The binder covered a patch of strands and neighboring loops on a PTS EIIB type-1 domain-containing protein, a surface where nonpolar side chains lay among polar and positively charged ones. All structures and binding outcomes described here were computed predictions, not experimental measurements.

Target sequence: MSTRHGNRNEEEPMADIKAADIIAALGGVDNIEEVEGCITRLRVEVEDGDLVDKAALQAAGAQAVVGGGTGWQVIVGTVADNLAQDIQDEL

The starting design was a helical minibinder of 93 residues: SRREFYRLFSRRGGEVLARLRDAIERGEPADVVRRRIFNFIRAMLAALPPSERGIRDALEEVFEDIGLLPDDPLGIYRYLAPFIAKIQEMLRQ

Structure prediction before any mutation:
Amino acid sequence: MSTRHGNRNEEEPMADIKAADIIAALGGVDNIEEVEGCITRLRVEVEDGDLVDKAALQAAGAQAVVGGGTGWQVIVGTVADNLAQDIQDEL
Amino acid sequence: SRREFYRLFSRRGGEVLARLRDAIERGEPADVVRRRIFNFIRAMLAALPPSERGIRDALEEVFEDIGLLPDDPLGIYRYLAPFIAKIQEMLRQ
Repeated sequence: MSTRHGNRNEEEPMADIKAADIIAALGGVDNIEEVEGCITRLRVEVEDGDLVDKAALQAAGAQAVVGGGTGWQVIVGTVADNLAQDIQDEL
Repeated sequence: SRREFYRLFSRRGGEVLARLRDAIERGEPADVVRRRIFNFIRAMLAALPPSERGIRDALEEVFEDIGLLPDDPLGIYRYLAPFIAKIQEMLRQ
């Protein structure tokens, strides 16, 4: 007898933040001039800030996005250093 | 001392996480959740040995991040718990 339990997702699936999704949200590799991990944030310099899609960054797993123009900080939590390295490896 | 701070941070970190879980269950608003975290970080910064520059920088950045996160108490909690674990790891080095 199968139980009546509906599909219970774990409380919230942990989203893996993928470097490719972050790169796309920042306007692609050609728009990214610099990415550096700093504790809980990606510090990003881009060529054209109008290409930065904050909603896409949040959909990719960023918890907050601040900045504007060419300078951006993407709050990702403790994965920041690893994610920055993954992004740098794709540039 | 680093070892004394590690024990304090671990105890207070566990306490703040438990209080946040309770506050979230009661539906308390995000500003109450943030205030508890700010008080925790402020107390840890006050107790931190001056030589622990890396830990100080980490605590200060999280203090700022907490104010920037969306008004989502569960999201704020989920941000903080891994940070507490990361600081404990850094202190064990």

The binder's third helix lay across the target's Cys38, Ile39, Thr40, Arg41 and Arg43 and continued toward Val66 and Ile75. Its fourth helix met the target's Thr40, Gln63, Gly77 and Thr78, and reached Glu12 near the N terminus. Each round tested one replacement against the working design, the best sequence found up to that point.

## Round 1: Gly67

G67D was disfavored by the calculation and was not kept. Neither glycine nor aspartate at this position in the binder's third helix made a lasting contact with the target, so the contacts did not explain the result. An added charge in an already acidic stretch of the binder may have been responsible.

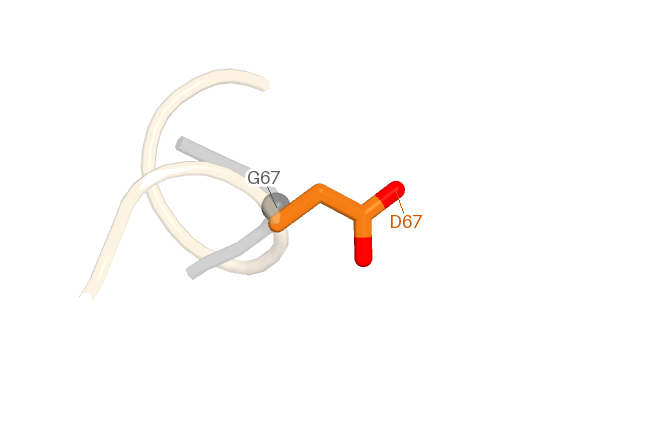
G67D has no target residue near enough to draw; in the close-ups, the old side chain is gray, the new one orange and target residues blue. Dashes in these pictures mark polar contacts in a single prediction; the text goes by what most predictions agree on, which may be fewer bonds.

## Round 2: Asp57

D57I ranked lower than the working design. The binder's Asp57, in the third helix, had only grazed the target's Ile39, and isoleucine made no persistent contact at all. Placing a hydrophobic side chain near a hydrophobic target residue thus did not bring the two together. The aspartate stayed, although its faint contact hardly accounted for the difference.

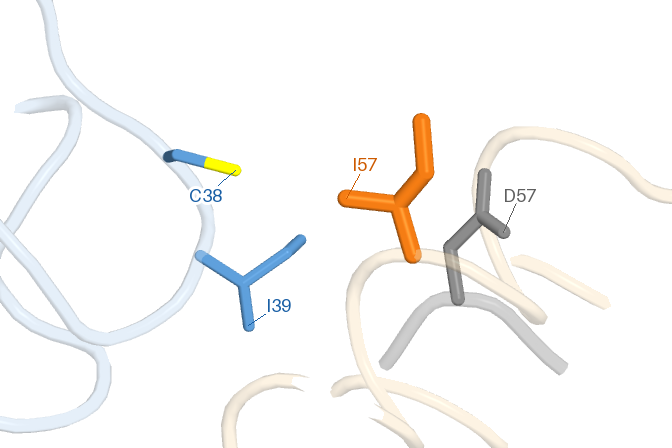
D57I is shown with the target's Cys38 and Ile39.

## Round 3: Glu89

E89R was predicted to be neutral, and the working design was unchanged. This position in the binder's fourth helix did not engage the target with either charge. Elsewhere, the salt bridge from the binder's Glu61 to the target's Arg41 disappeared without an evident penalty, suggesting that this particular ion pair contributed little.

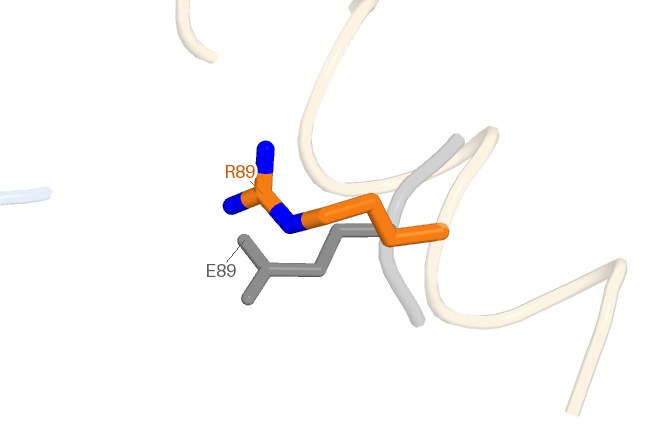
E89R is shown alone, with no target residue close enough to draw.

## Round 4: Asp65

With D65N, the binder was far less likely to bind, by the model. Asp65, in its third helix, had formed a hydrogen bond to the target's Thr40 and a salt bridge with Arg41 while resting against Ile75. The variant could not be placed reliably on the target and was dropped. Asparagine has nearly the size and shape of aspartate but lacks its charge, which pointed to the carboxylate as the important feature.

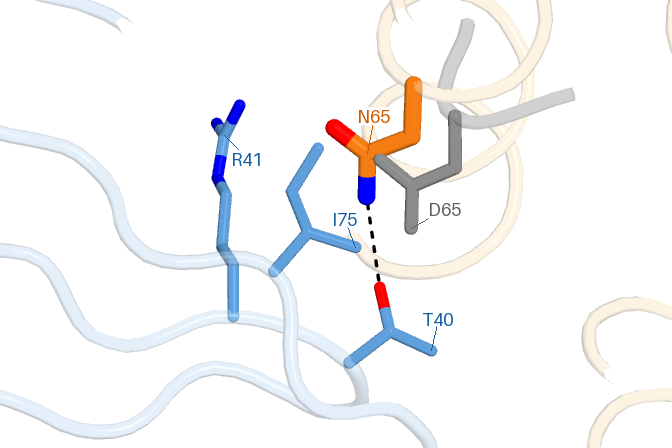
D65N is shown among the target's Thr40, Arg41 and Ile75.

## Round 5: Pro82

The calculation strongly disfavored P82F. The binder's Pro82 had lightly brushed the target's Thr78, and with phenylalanine there was no dependable model of the complex. Proline is often unwelcome within a helix, but here its compact ring, or the shape it gave the fourth helix, may have suited the close approach to the target. Proline was retained.

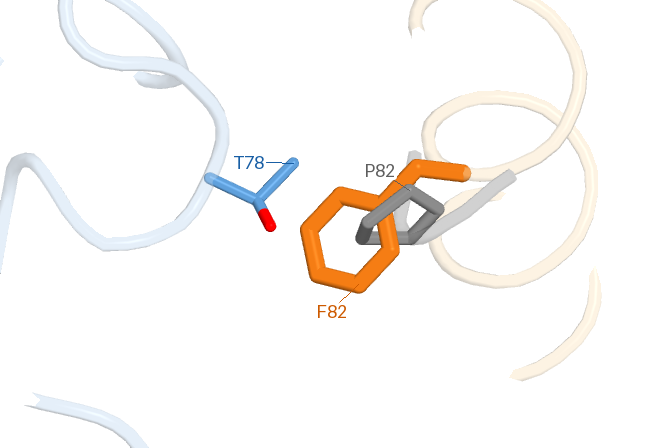
P82F is shown beside the target's Thr78.

## Round 6: Tyr79

Y79E ranked far lower and was discarded. From the binder's fourth helix, Tyr79 had lain against the target's Thr40, Gln63 and Gly77, whereas the glutamate variant had no well-defined binding position. The replacement removed a broad aromatic surface and put a negative charge among uncharged target residues. Both lost packing and the cost of drawing a carboxylate out of water were plausible causes.

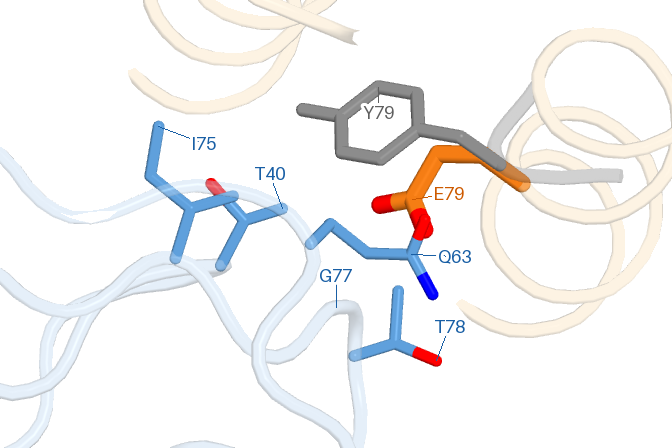
Y79E is shown with the target's Thr40, Gln63, Ile75, Gly77 and Thr78.

## Round 7: Leu69

L69M left the ranking about where it was. In the loop after the binder's third helix, methionine touched the target's Gln63 just as leucine had. The binder's Phe83 gained contact with the target's Thr78, while the binder's Ala58 lost contact with the target's Ile39. Either nonpolar side chain appeared adequate, and leucine remained in the working design.

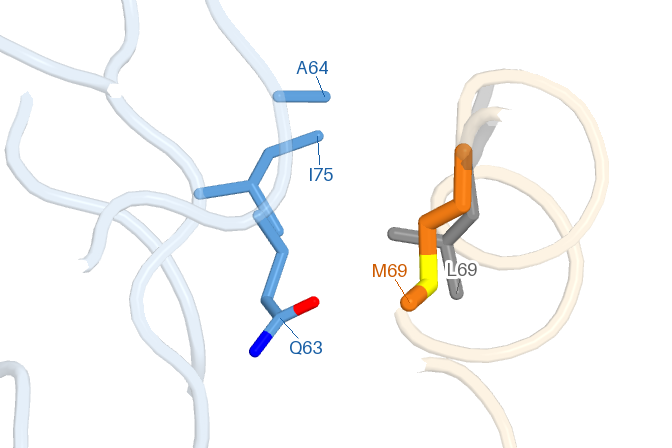
L69M is shown near the target's Gln63, Ala64 and Ile75.

## Round 8: Asp65

D65R was predicted to be strongly deleterious and was rejected. In place of the binder aspartate that had joined the target's Thr40 and Arg41 stood a long, positive side chain, and no trustworthy arrangement of the complex emerged. Repulsion from Arg41 and crowding near Ile75 could both have contributed. Since the neutral asparagine had also fared badly, loss of the negative charge was the simplest shared explanation.

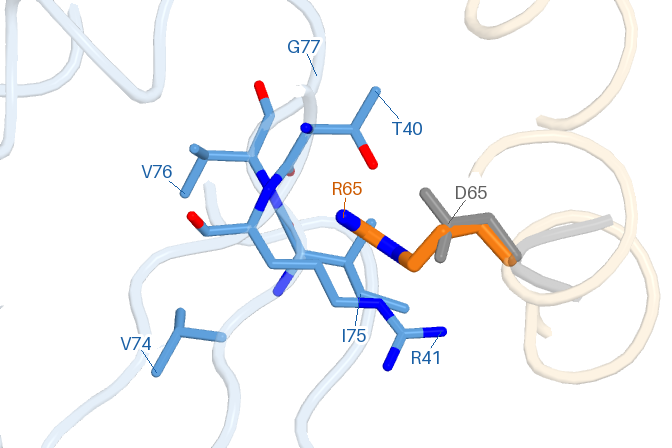
D65R, laid onto the earlier design's pose, is shown with the target's Thr40, Arg41, Val74, Ile75, Val76 and Gly77.

## Round 9: Ala58

A58K made the design less likely to bind, by the model, and alanine was kept. Both side chains reached the target's Ile39 from the binder's third helix, but lysine brought length and charge to a small nonpolar contact, probably a poor match. The salt bridge between the binder's Glu61 and the target's Arg41 also vanished, though the same loss had carried no clear cost in round 3.

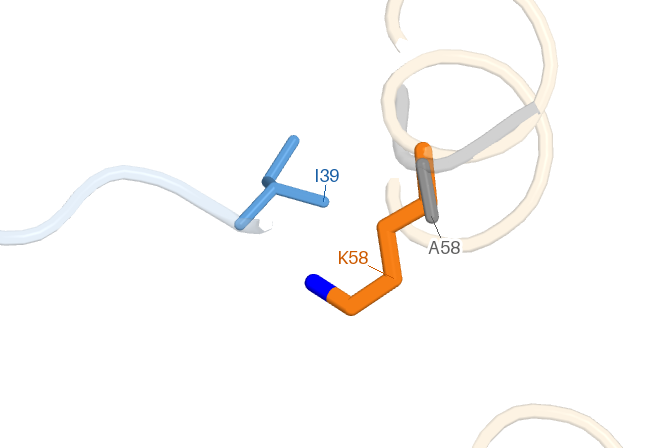
A58K is shown against the target's Ile39.

## Round 10: Tyr79

Y79F was favored by the calculation and became part of the working design. The binder's new phenylalanine preserved the contacts with the target's Thr40, Gln63 and Gly77 and added one with Ile75. Nearby, the binder's Phe83 came against the target's Ile39 as the binder's Glu61 drew away from it.

The replacement removed only the hydroxyl group of tyrosine, which had made no hydrogen bond to the target. A polar group is costly to bury without a partner, so its removal probably let the ring settle more comfortably into the site.

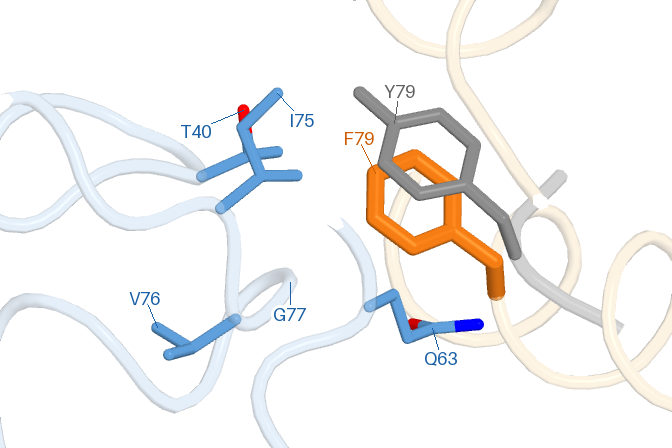
Y79F is shown with the target's Thr40, Gln63, Ile75, Val76 and Gly77.

## Round 11: Phe83

F83E was strongly disfavored and went no further. Phe83, a turn along the binder's fourth helix from Phe79, had rested on the target's Ile39. With glutamate, the model could not settle on a convincing complex. A carboxylate was presumably a poor substitute for a nonpolar ring beside isoleucine, and the ring may also have supported the binder's own fold.

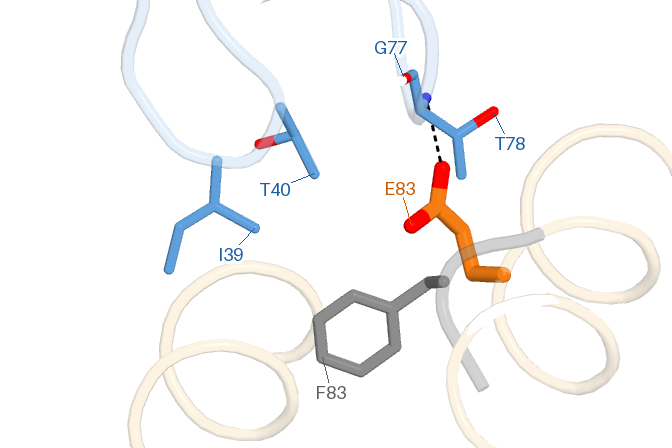
F83E is shown near the target's Ile39, Thr40, Gly77 and Thr78.

## Round 12: Glu61

E61M was predicted to be beneficial and was carried forward alongside Y79F. In the binder's third helix, Glu61 had leaned on the target's Arg41 and formed salt bridges with both Arg41 and Arg43. Methionine gave up those ion pairs and lay against Cys38, Ile39 and Arg41, while the binder's Phe83 eased away from Ile39.

Exposed salt bridges often yield little, because water solvates the separate charges well. A flexible, nonpolar side chain covering the cysteine, the isoleucine and perhaps the hydrocarbon stem of the arginine was apparently worth more.

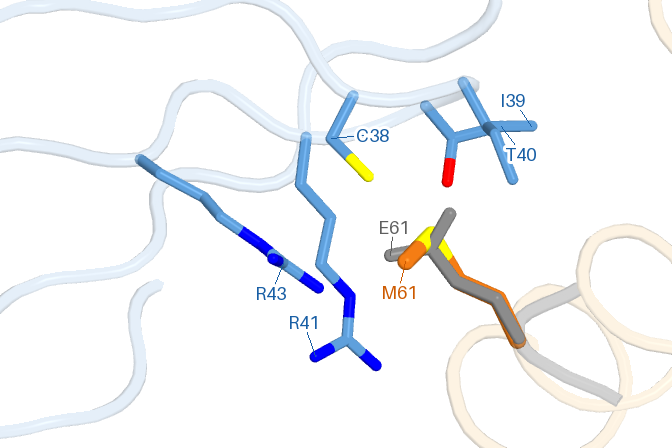
E61M is shown with the target's Cys38, Ile39, Thr40, Arg41 and Arg43.

## Round 13: Ala58

The A58W variant ranked far below the working design and was set aside. Tryptophan still touched the target's Ile39, and the binder's Phe83 gained contact with the target's Thr40, so no lost contact explained the drop. Taken with the lysine result, it suggested that position 58 had little room, with bulk disturbing the fit of the third helix even when uncharged.

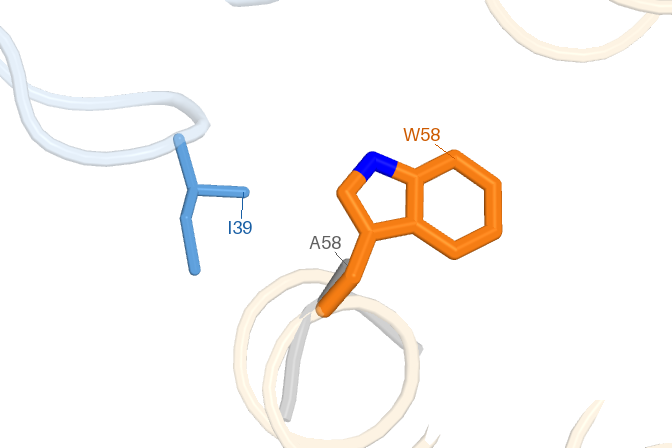
A58W is shown beside the target's Ile39.

## Round 14: Phe83

By the model, F83Y left the binder much less likely to bind. Phenylalanine had by now only skimmed the target's Ile39 and Thr78. Tyrosine lay against Thr40 and Thr78, and the binder's Lys86 lost its contact with Thr78. The added hydroxyl made no hydrogen bond to the target and may have shifted the fourth helix. Both polar replacements at position 83 had therefore ranked far lower, and phenylalanine stayed.

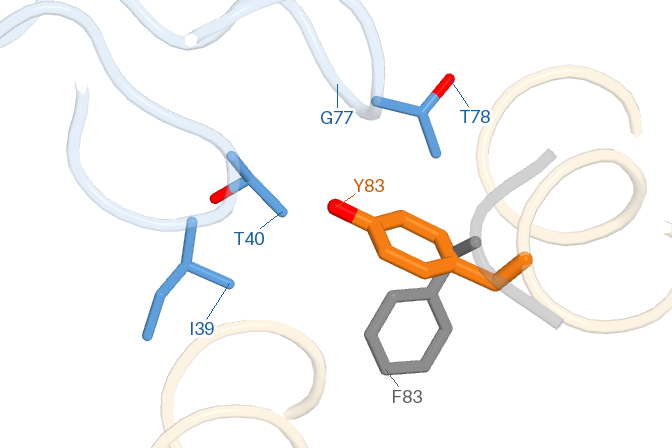
F83Y is shown with the target's Ile39, Thr40, Gly77 and Thr78.

## Round 15: Arg78

R78F was neither favored nor disfavored by the calculation. In the working design, Arg78 of the binder's fourth helix formed a hydrogen bond to the backbone of the target's Asn9 and a salt bridge with Glu12, and also touched Met14. Phenylalanine exchanged all of this for contact with Pro13. The target's N-terminal loop was probably flexible enough to accommodate either without contributing much. Arginine was left in place.

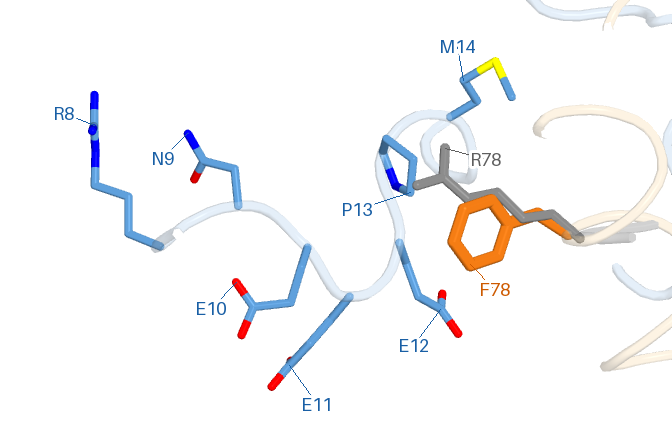
R78F is shown along the target's loop from Arg8 to Met14.

## Round 16: Leu74

The calculation found L74Y neutral, so it was not adopted. Leu74, early in the binder's fourth helix, had touched the target's Glu10, whereas tyrosine held no regular contact. As with the binder's Arg78, a contact with the N-terminal loop appeared dispensable.

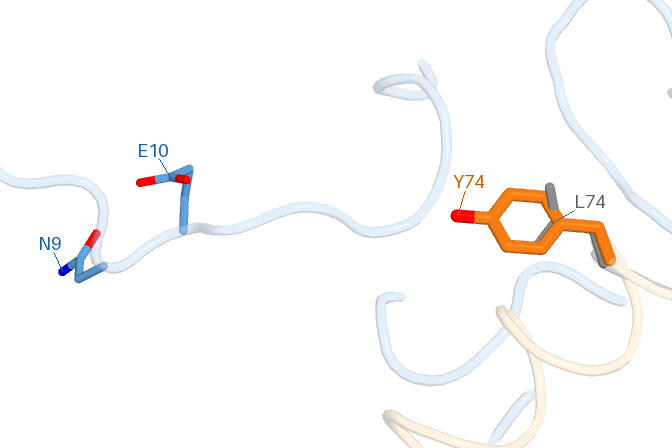
L74Y is shown near the target's Asn9 and Glu10.

## Round 17: Phe79

F79N was predicted to be highly deleterious, and phenylalanine was retained. The binder's asparagine formed a hydrogen bond to the target's Gln63, but the ring's packing against Thr40, Gln63, Ile75 and Gly77 was gone. A new polar bond evidently could not repay that loss. Phenylalanine had outranked tyrosine, and glutamate and asparagine had both fared much worse, consistent with a site suited to a large nonpolar ring.

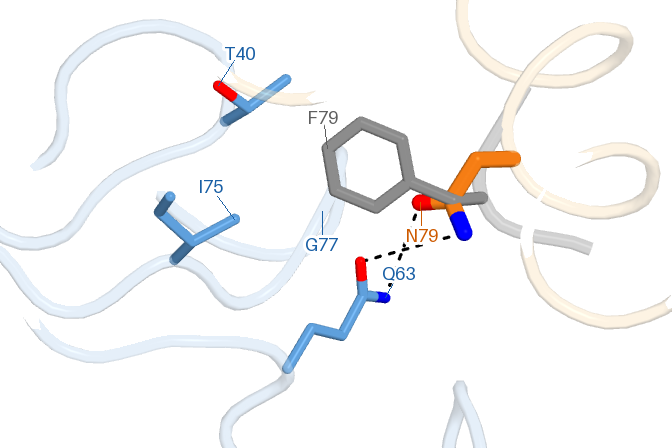
F79N is shown with the target's Thr40, Gln63, Ile75 and Gly77.

## The final design and its interface

The best design carried E61M/Y79F. It ranked far higher than the starting design, and its interface was predicted with confidence.

Final sequence: SRREFYRLFSRRGGEVLARLRDAIERGEPADVVRRRIFNFIRAMLAALPPSERGIRDALEMVFEDIGLLPDDPLGIYRFLAPFIAKIQEMLRQ

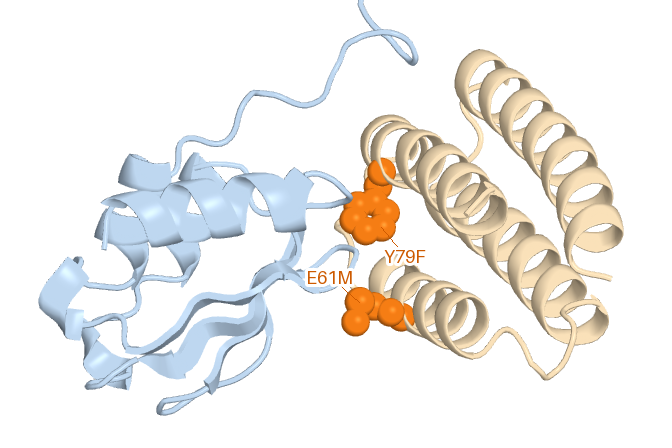
The whole final complex is shown with the target in pale blue, the binder in pale orange and the side chains that differ from the start as orange spheres.

The predictions favored a binder with one well-placed negative charge flanked by nonpolar packing. At binder position 65 they favored aspartate, paired with the target's Thr40 and Arg41. At 61 they preferred methionine, covering the target's Cys38 and Ile39, and at 79 phenylalanine, spanning Thr40, Gln63, Ile75 and Gly77. The binder's Glu64, paired with the target's Arg41, and Leu68, against Val66 and Ile75, also belonged to this interface but were never varied.

Around that center, the calculation favored a small alanine at binder position 58, proline at 82 and phenylalanine at 83, along with the original Asp57 and Gly67. Position 69 accepted leucine or methionine, and the replacements tried at 74, 78 and 89 made little difference. The changes to avoid, according to the predictions, were removing the negative charge at 65, adding bulk at 58 or 82, and placing polar or charged groups at 79 or 83.